# Reading a nanobody interface through its mutations

A phenylalanine, the middle one of three in a row, sits on a helix of our target, a polyhydroxyalkanoic acid system protein from Gammaproteobacteria. Our binder is a nanobody modelled against the surface around that ring. Every structure and binding effect here is computed, not measured, and may be mistaken.

Target sequence: MSQISVERSHSLGLETARAKVGALAEKLTRDYGVECRWEGDTLQFSRTGVDGRIEVGEDKVRVDATLGFFFSALSSQIEHEIEKKLDKALQA

Starting nanobody: QVQLQESGGGLVQAGGSLRLSCAASGSIDDEYLWTWYRQAPGKQREWVATMIEDDLILYASSVEGRFTLSRDNAKNTVYLQMNSLKPEDTAVYYCNLLTRRGDYWGQGTQVTVSS

Predicted starting complex, target first:
């Protein structure tokens, strides 16, 4: 299994960052069938072959994901996509 | 054992279209990755698109919107429809199938896009 960790700083504040991560979660559910659930300020997400979380803070967002066998073969591509989507979501 | 055969490459003018095929011999498990890569002379192999288990398709940003990956289950074949081709798409295109039983590669098919 592969693990991905991505962290980004932001100046949005917790409430705004949480809302933007929530909007991203809705897109992931619609486009990729990912189940998402908030636990406090941490969004848990999962689908077959991918489990992870997005921790939202006042000035940082951190994504950690564990990839199953097949998704591990694409770990570089998935990490790159996570970085791109997170950068886009956190733009002020 | 699975063998992959690519076809459909050729010479086309910029703005044109080609459809690549990758036919698999033998049974394919439900869990798989079916990927197209490409490699231009003197460059590193580049990921193009992957189909994951018949229900999720990912594209490299350089081809998104122009290339479409699909599968014909009856023929055990994936297709890469390449539209709006650019000279930068010139490469040998390789088909790859990853299953729990093995990692299989085709021999490649040349795509050349002239200006």
């Amino acid at each position: 299994m592969s693990q991905i960790s991505v962290e980004r700083s932001h100046s949005l504040g917790l409430e705004t960052a949480r809302a933007k991560v929530g909007a991203l979660a809705e897109k992931l559910t619609r486009d990729y069938g990912v189940e998402c659930r908030w636990e406090g300020d941490t969004l848990q997400f999962s689908r077959t072959g991918v489990d992870g979380r997005i921790e939202v803070g006042e000035d940082k967002v951190r994504v950690d994901a564990t990839l199953g066998f097949f998704f591990s073969a694409l770990s570089s591509q998935i990490e790159h996509e996570i970085e791109k989507k997170l950068d886009k979501a956190l733009q002020a | 054992q699975v063998q992959l055969q690519e076809s459909g490459g050729g010479l086309v003018q910029a703005g044109g279209s080609l459809r690549l095929s990758c036919a698999a011999s033998g049974s394919i498990d439900d869990e798989y990755l079916w990927t197209w890569y490409r490699q231009a002379p003197g460059k590193q192999r580049e990921w193009v698109a992957t189909m994951i288990e018949d229900d999720l398709i990912l594209y490299a940003s350089s081809v998104e919107g122009r290339f479409t990956l699909s599968r014909d289950n009856a023929k055990n074949t994936v297709y890469l429809q390449m539209n709006s081709l650019k000279p930068e798409d010139t490469a040998v295109y390789y088909c790859n199938l990853l299953t729990r039983r093995g990692d299989y590669w085709g021999q490649g098919t040349q795509v050349t896009v002239s200006s």

Residues are numbered sequentially along each chain, not by an antibody scheme. That middle ring is the target's Phe70, flanked by Phe69 and Phe71.

At the start, the binder's CDR1 and CDR3 loops both touch Phe70. Its CDR2 meets the target's Tyr32, Phe71 and Leu74, and forms a salt bridge from Asp55 to the target's Arg47. Each variant mutates the template, meaning the best design so far, and is judged against it.

## Glu31→Thr and Glu53→Leu

Do Glu31→Thr and Glu53→Leu together make a better binder?

Prediction: No, a worse one.

In the template, CDR1's Glu31 rests against the target's Phe70, while CDR2's Glu53 only grazes it. The variant removes both negative charges and has no dependable modelled pose, so its contacts cannot tell us which mutation is responsible. We keep the starting design.

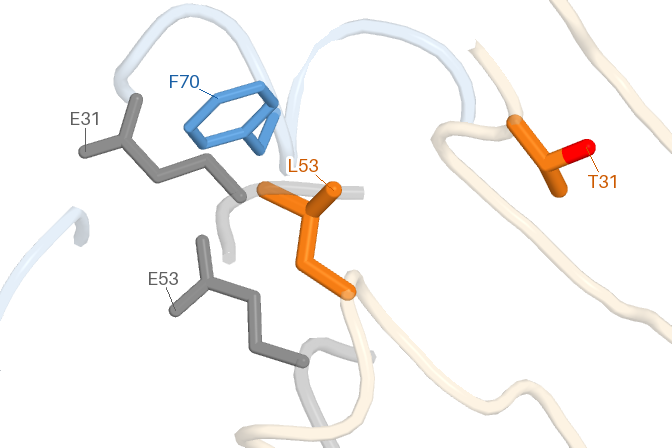
Glu31→Thr and Glu53→Leu near the target's Phe70, with old side chains in gray, new ones in orange and target residues in blue. In every panel, a dashed line is a polar contact in that particular model; the text counts only contacts that most of the models share.

## Leu56→Val

Does Leu56→Val leave the affinity intact?

Prediction: Yes, it stays about the same.

Leu56, in CDR2, lies against the target's Tyr32 and Phe71. Valine, a carbon shorter, keeps Tyr32 but no longer reaches Phe71. A smaller hydrophobic side chain is apparently adequate here, but with nothing gained, the template stands.

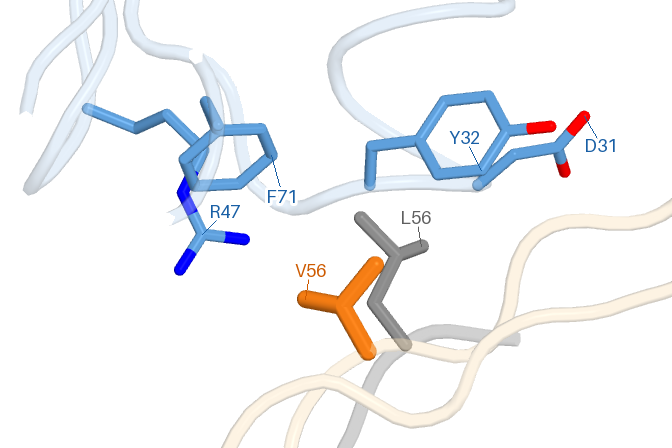
Leu56→Val with the target's Asp31, Tyr32, Arg47 and Phe71.

## Thr50→Ala

Does Thr50→Ala bring stronger binding than the template's?

Prediction: Yes, stronger binding results.

Thr50, in CDR2, presses on the target's Leu74, whereas alanine scarcely touches it, and the binder's Ile52 loses that leucine too. In exchange, the binder's Glu53 settles against the target's Phe70, and its Ser61 forms a hydrogen bond with the target's Glu81. Perhaps removing threonine's bulk and hydroxyl from beside a hydrophobic residue lets the surfaces fit differently. Ala50 joins the template.

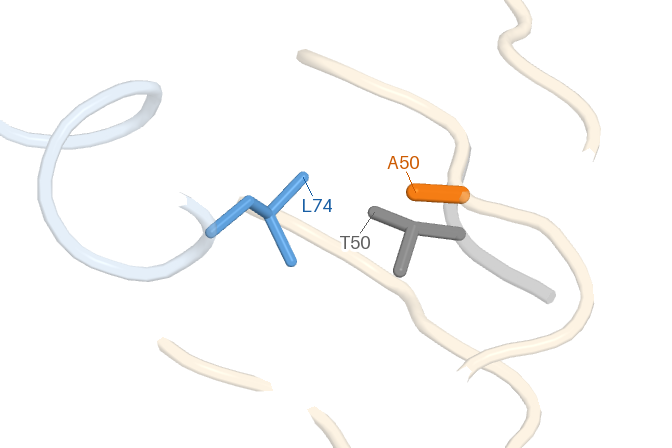
Thr50→Ala beside the target's Leu74.

## Leu98→Trp

What does Leu98→Trp do to binding?

Prediction: Decline, and a steep one.

Leu98, in CDR3, sits against the target's Phe70. Tryptophan might seem a natural partner for an aromatic ring, yet the variant cannot be placed on the target with confidence. Its large, rigid indole may not fit where leucine does. Leu98 stays.

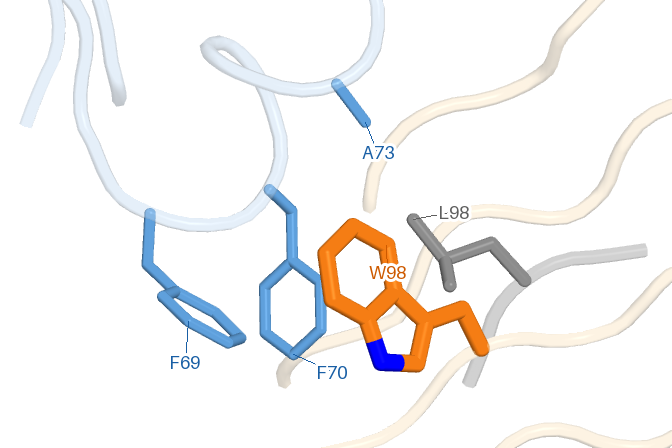
Leu98→Trp near the target's Phe69, Phe70 and Ala73.

## Ile52→Val

Is the Ile52→Val variant a stronger or a weaker candidate?

Prediction: Neither; it seems equivalent.

Both side chains at this CDR2 position touch the target's Phe71, so isoleucine's extra carbon appears dispensable. The binder's Trp47 and Ala50 gain packing against the target's Leu74, while its Ser61 loses the hydrogen bond to the target's Glu81. These shifts may offset each other. We keep Ile52.

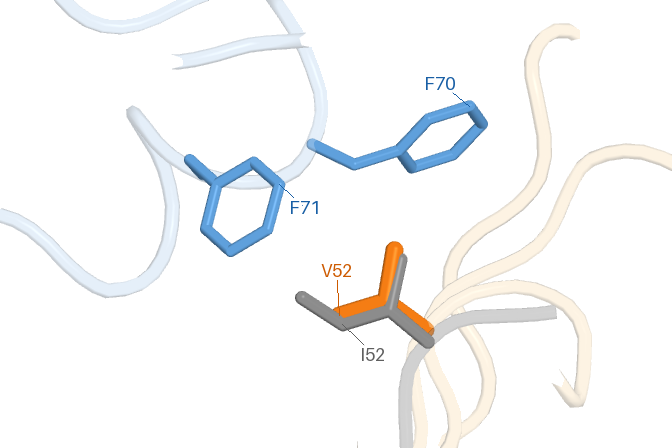
Ile52→Val with the target's Phe70 and Phe71.

## Leu56→Ile

Does Leu56→Ile improve the binder?

Prediction: No, it is essentially no different.

In the current template, Leu56 touches the target's Tyr32, Arg47 and Phe71, and isoleucine meets the same residues. The isomers share size and hydrophobicity, and where the chain branches seems to matter little. The template is unchanged.

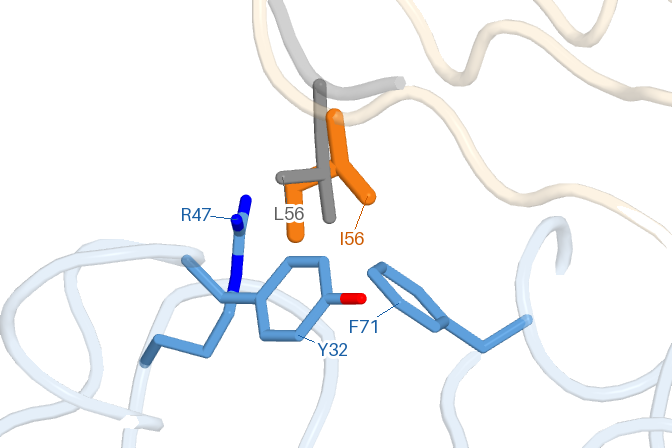
Leu56→Ile with the target's Tyr32, Arg47 and Phe71.

## Leu33→Phe and Leu56→Thr

Does affinity survive Leu33→Phe combined with Leu56→Thr?

Prediction: No, it drops sharply.

Leu33, in CDR1, contacts the target's Phe70 and Leu74, while Leu56 covers Tyr32, Arg47 and Phe71. No reliable pose emerges for the variant. The added ring could crowd the first patch, or threonine's hydroxyl could suit the second poorly; we cannot separate the two. Neither mutation is kept.

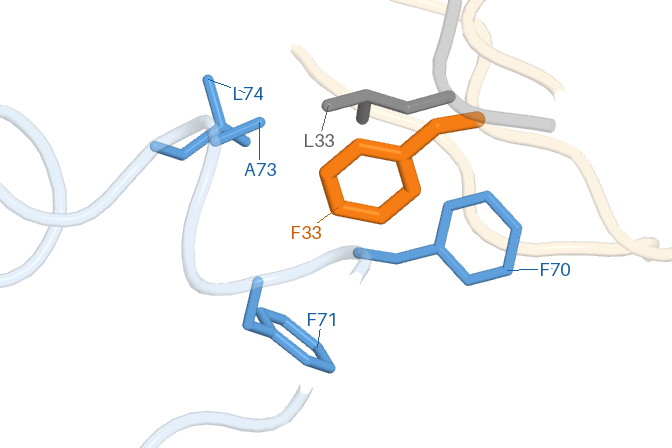
Leu33→Phe near the target's Phe70, Phe71, Ala73 and Leu74.

## Glu31→Val

Does Glu31→Val strengthen binding?

Prediction: No, binding weakens greatly.

The binder's Glu31 lies against the target's Phe70, and with valine the binding pose becomes uncertain. Recall that the variant carrying threonine here also fared poorly, though it had a second mutation. Both replacements are short, uncharged and branched near the backbone, so glutamate's reach, charge or effect on the loop may matter. Glu31 remains.

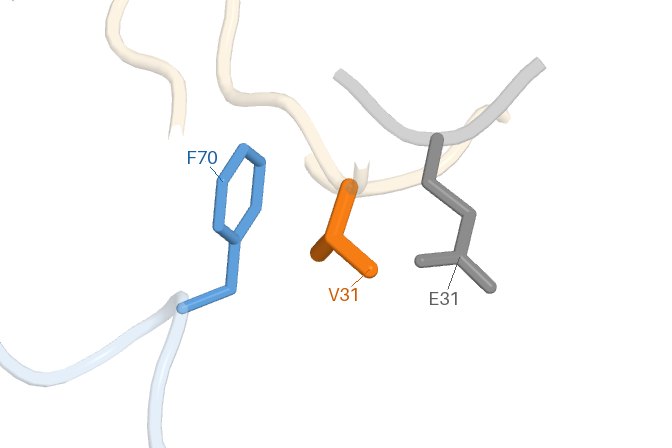
Glu31→Val beside the target's Phe70.

## Ile57→Tyr and Arg100→Ala

What verdict describes binding after Ile57→Tyr and Arg100→Ala?

Prediction: Decline.

Ile57, in CDR2, only brushes the target's Tyr32, while Arg100, in CDR3, lies against Phe69 and Phe70. The variant's placement is too uncertain to read contacts from. Arginine's long chain and flat charged end suit aromatic rings, and alanine offers neither, but the new tyrosine could equally be the cause. We discard both.

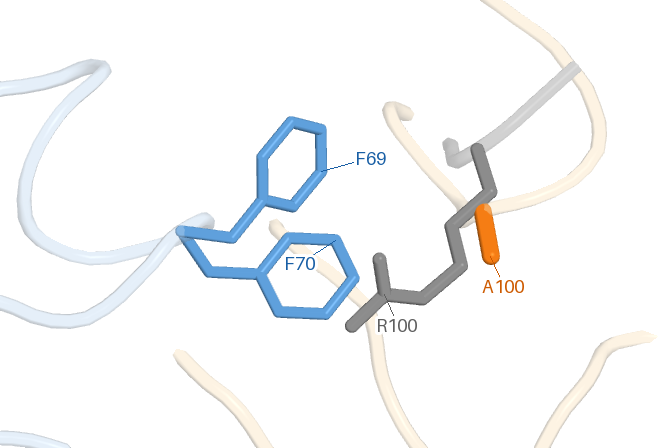
Arg100→Ala near the target's Phe69 and Phe70.

## Leu56→Phe

Would Leu56→Phe give a stronger or a weaker candidate?

Prediction: Stronger, it seems.

Phenylalanine keeps leucine's partners on the target: Tyr32, Arg47 and Phe71. Its broad ring plausibly fits these flat groups better than leucine, isoleucine or valine can.

The surroundings shift as well. The binder's Trp47 and Ala50 now meet the target's Leu74, and Ile52 reaches Phe70. Meanwhile, the binder's Leu33 and Glu53 leave Phe70, and its Leu58 leaves Tyr32. Phe56 joins Ala50 in the template.

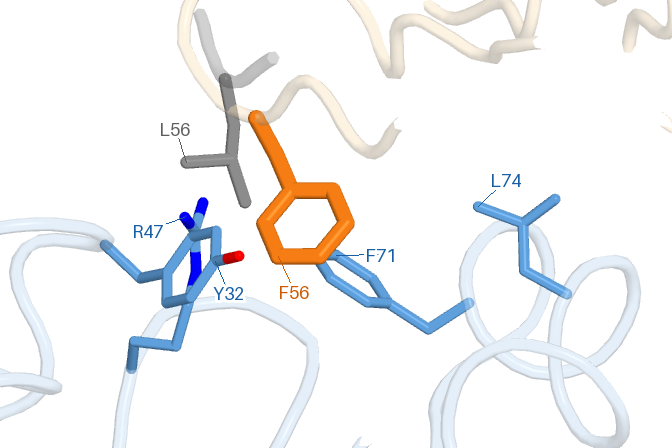
Leu56→Phe with the target's Tyr32, Arg47, Phe71 and Leu74.

## Leu58→Val

Does Leu58→Val make a better binder?

Prediction: No, a far worse one.

Leu58, in CDR2, rests on the target's helix at Gln77 and Glu81. Valine loses both and makes only a glancing contact with Leu74. The same shortening is tolerated at binder position 56, but here leucine's length and shape seem necessary. We retain Leu58.

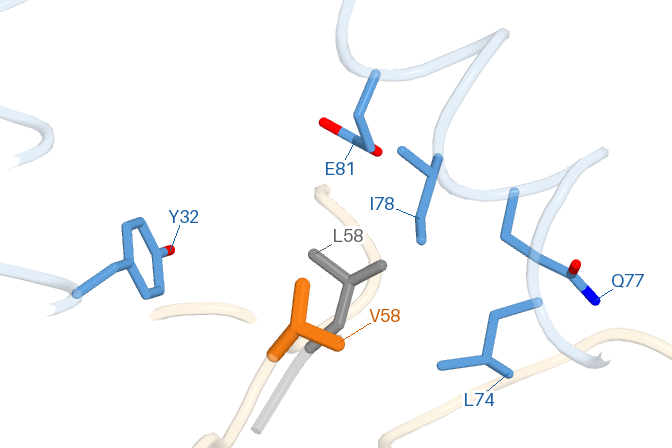
Leu58→Val with the target's Tyr32, Leu74, Gln77, Ile78 and Glu81.

## Ile52→Glu

Does Ile52→Glu preserve affinity?

Prediction: No, affinity falls.

Ile52 now touches the target's Phe70, Phe71 and Leu74. Glutamate keeps only Phe71 and forms a salt bridge with the target's Arg47, while the binder's Asp55 loses its own bridge to that arginine.

The binder's Ala50 and Leu58 also lose Leu74 and Gln77, respectively. There are gains: its Leu33 meets Phe70, Leu58 meets Phe71, and Ser61 makes a backbone hydrogen bond with Glu81. Still, the salt bridge is merely traded, and putting a charge among hydrophobic residues is probably costly. Ile52 stays.

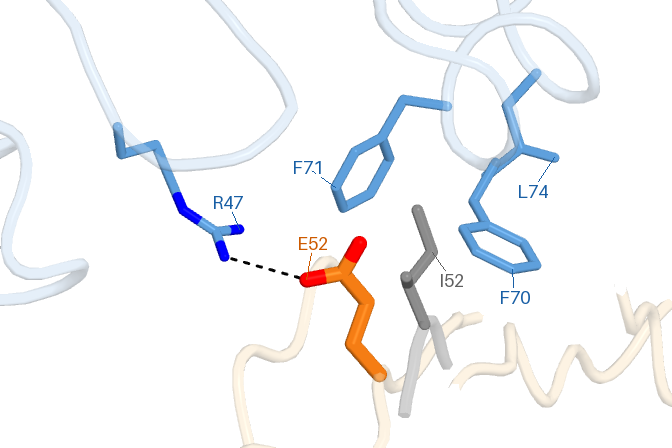
Ile52→Glu with the target's Arg47, Phe70, Phe71 and Leu74.

## Ile52→Thr

Does Ile52→Thr bind more strongly than the template?

Prediction: No; the two roughly match.

Like glutamate, threonine keeps the target's Phe71 and gives up Phe70 and Leu74. The salt bridge to the target's Arg47 passes from the binder's Asp55 to Asp54. Since valine is tolerated too, glutamate's problem is more likely its charge or shape than the lost packing. The template holds.

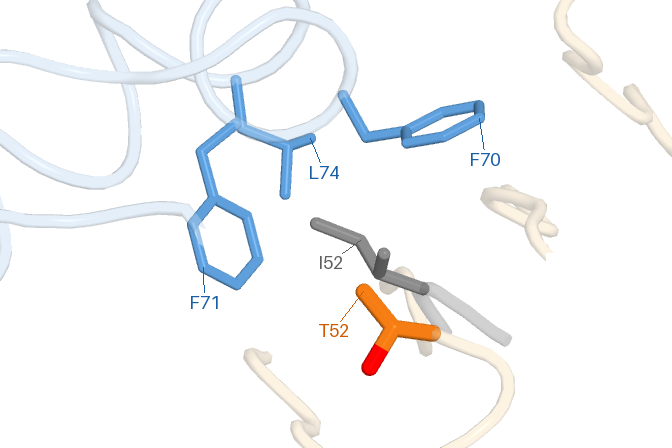
Ile52→Thr with the target's Phe70, Phe71 and Leu74.

## Leu33→Asn and Glu53→Leu

What do Leu33→Asn and Glu53→Leu mean for binding?

Prediction: Improvement.

In the template, Leu33 touches the target's Leu74, and Glu53 has no consistent partner. Asn33 gives up Leu74 but lies against Phe70 and forms a hydrogen bond with its backbone. Leu53 nestles against the target's Thr48, Phe70 and Phe71.

An amide suits a polar backbone and leucine suits aromatic rings, so both may contribute, but neither is tested alone. Notice that Glu53→Leu also appears in our first, poorer variant, with a different partner and template. Both mutations are carried forward.

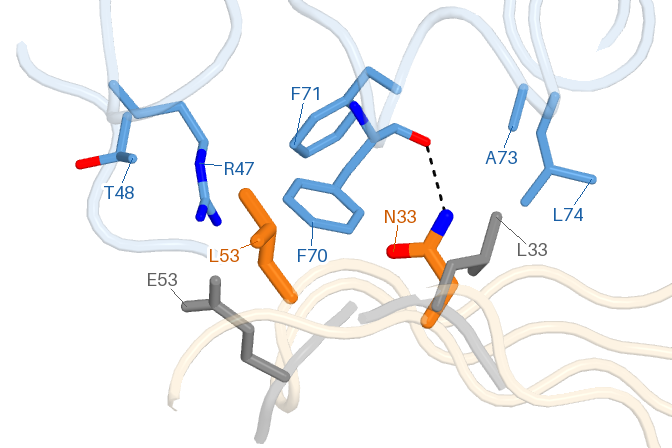
Leu33→Asn and Glu53→Leu with the target's Arg47, Thr48, Phe70, Phe71, Ala73 and Leu74.

## Leu58→His

Is the Leu58→His variant a stronger or a weaker candidate?

Prediction: Much weaker, it seems.

Leu58 here lies against the target's Gln77 and Ile78. Histidine leaves both, touching Glu81 and forming hydrogen bonds with it and with Tyr32. Such bonds must compete with water, and apparently they do not repay the lost packing. As with valine, leucine's fit proves hard to replace, so we keep it.

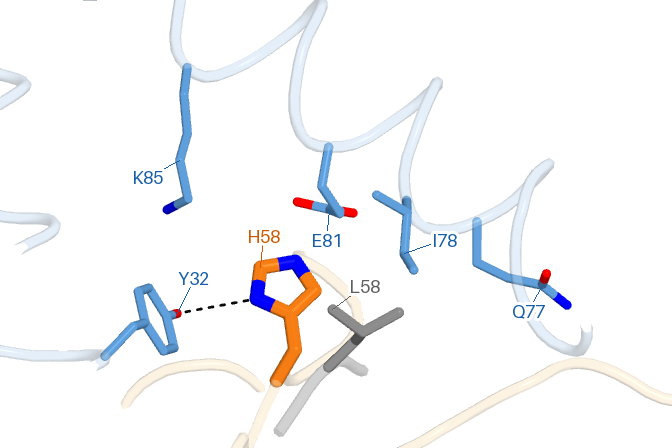
Leu58→His with the target's Tyr32, Gln77, Ile78, Glu81 and Lys85.

## Phe56→Leu

Does Phe56→Leu, restoring the original residue, make a better binder?

Prediction: No, a worse one.

Both side chains touch the target's Tyr32 and Phe71, although with leucine the binder's Leu58 slips off the target's Gln77. The ring is thus favored in two different templates, probably for its fit, since it adds no partners of its own. Phe56 stays.

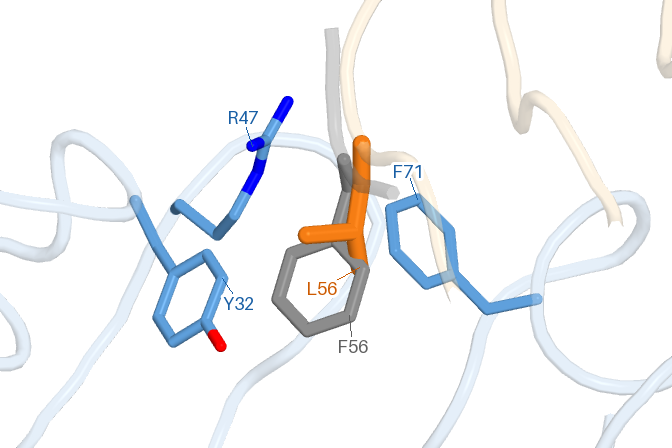
Phe56→Leu with the target's Tyr32, Arg47 and Phe71.

## The resulting design

The best design carries Leu33→Asn, Thr50→Ala, Glu53→Leu and Leu56→Phe. It is predicted to bind far better than the start, with a confidently modelled interface.

Final nanobody: QVQLQESGGGLVQAGGSLRLSCAASGSIDDEYNWTWYRQAPGKQREWVAAMILDDFILYASSVEGRFTLSRDNAKNTVYLQMNSLKPEDTAVYYCNLLTRRGDYWGQGTQVTVSS

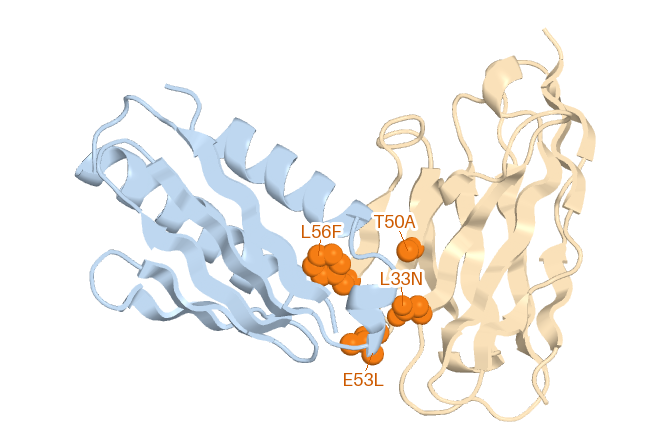
The whole final complex, with the target in pale blue, the binder in pale orange and side chains that differ from the start as orange spheres.

## What does this target want?

The predictions favor surrounding the target's Phe70 and Phe71 with well-fitted side chains. On the binder, that means Glu31, Leu98 and Arg100 against Phe70, plus the pairing of Asn33, bonded to its backbone, with hydrophobic Leu53. Position 52 accepts uncharged isoleucine, valine or threonine.

They also favor an aromatic ring at binder position 56 against the target's Tyr32 and Phe71, a small alanine at 50 beside Leu74, and leucine at 58 against Gln77 and Ile78. The binder's framework Trp47 covers Leu74 and Gln77. Its Asp55 and Glu64 form salt bridges with the target's Arg47 and Lys84, although Glu64 also sits near the like-charged Glu81; neither binder residue is mutated here.

The predictions argue against valine at binder position 31, glutamate at 52, tryptophan at 98, and valine or histidine at 58. Above all, they discourage giving up snug packing merely to gain a hydrogen bond or salt bridge.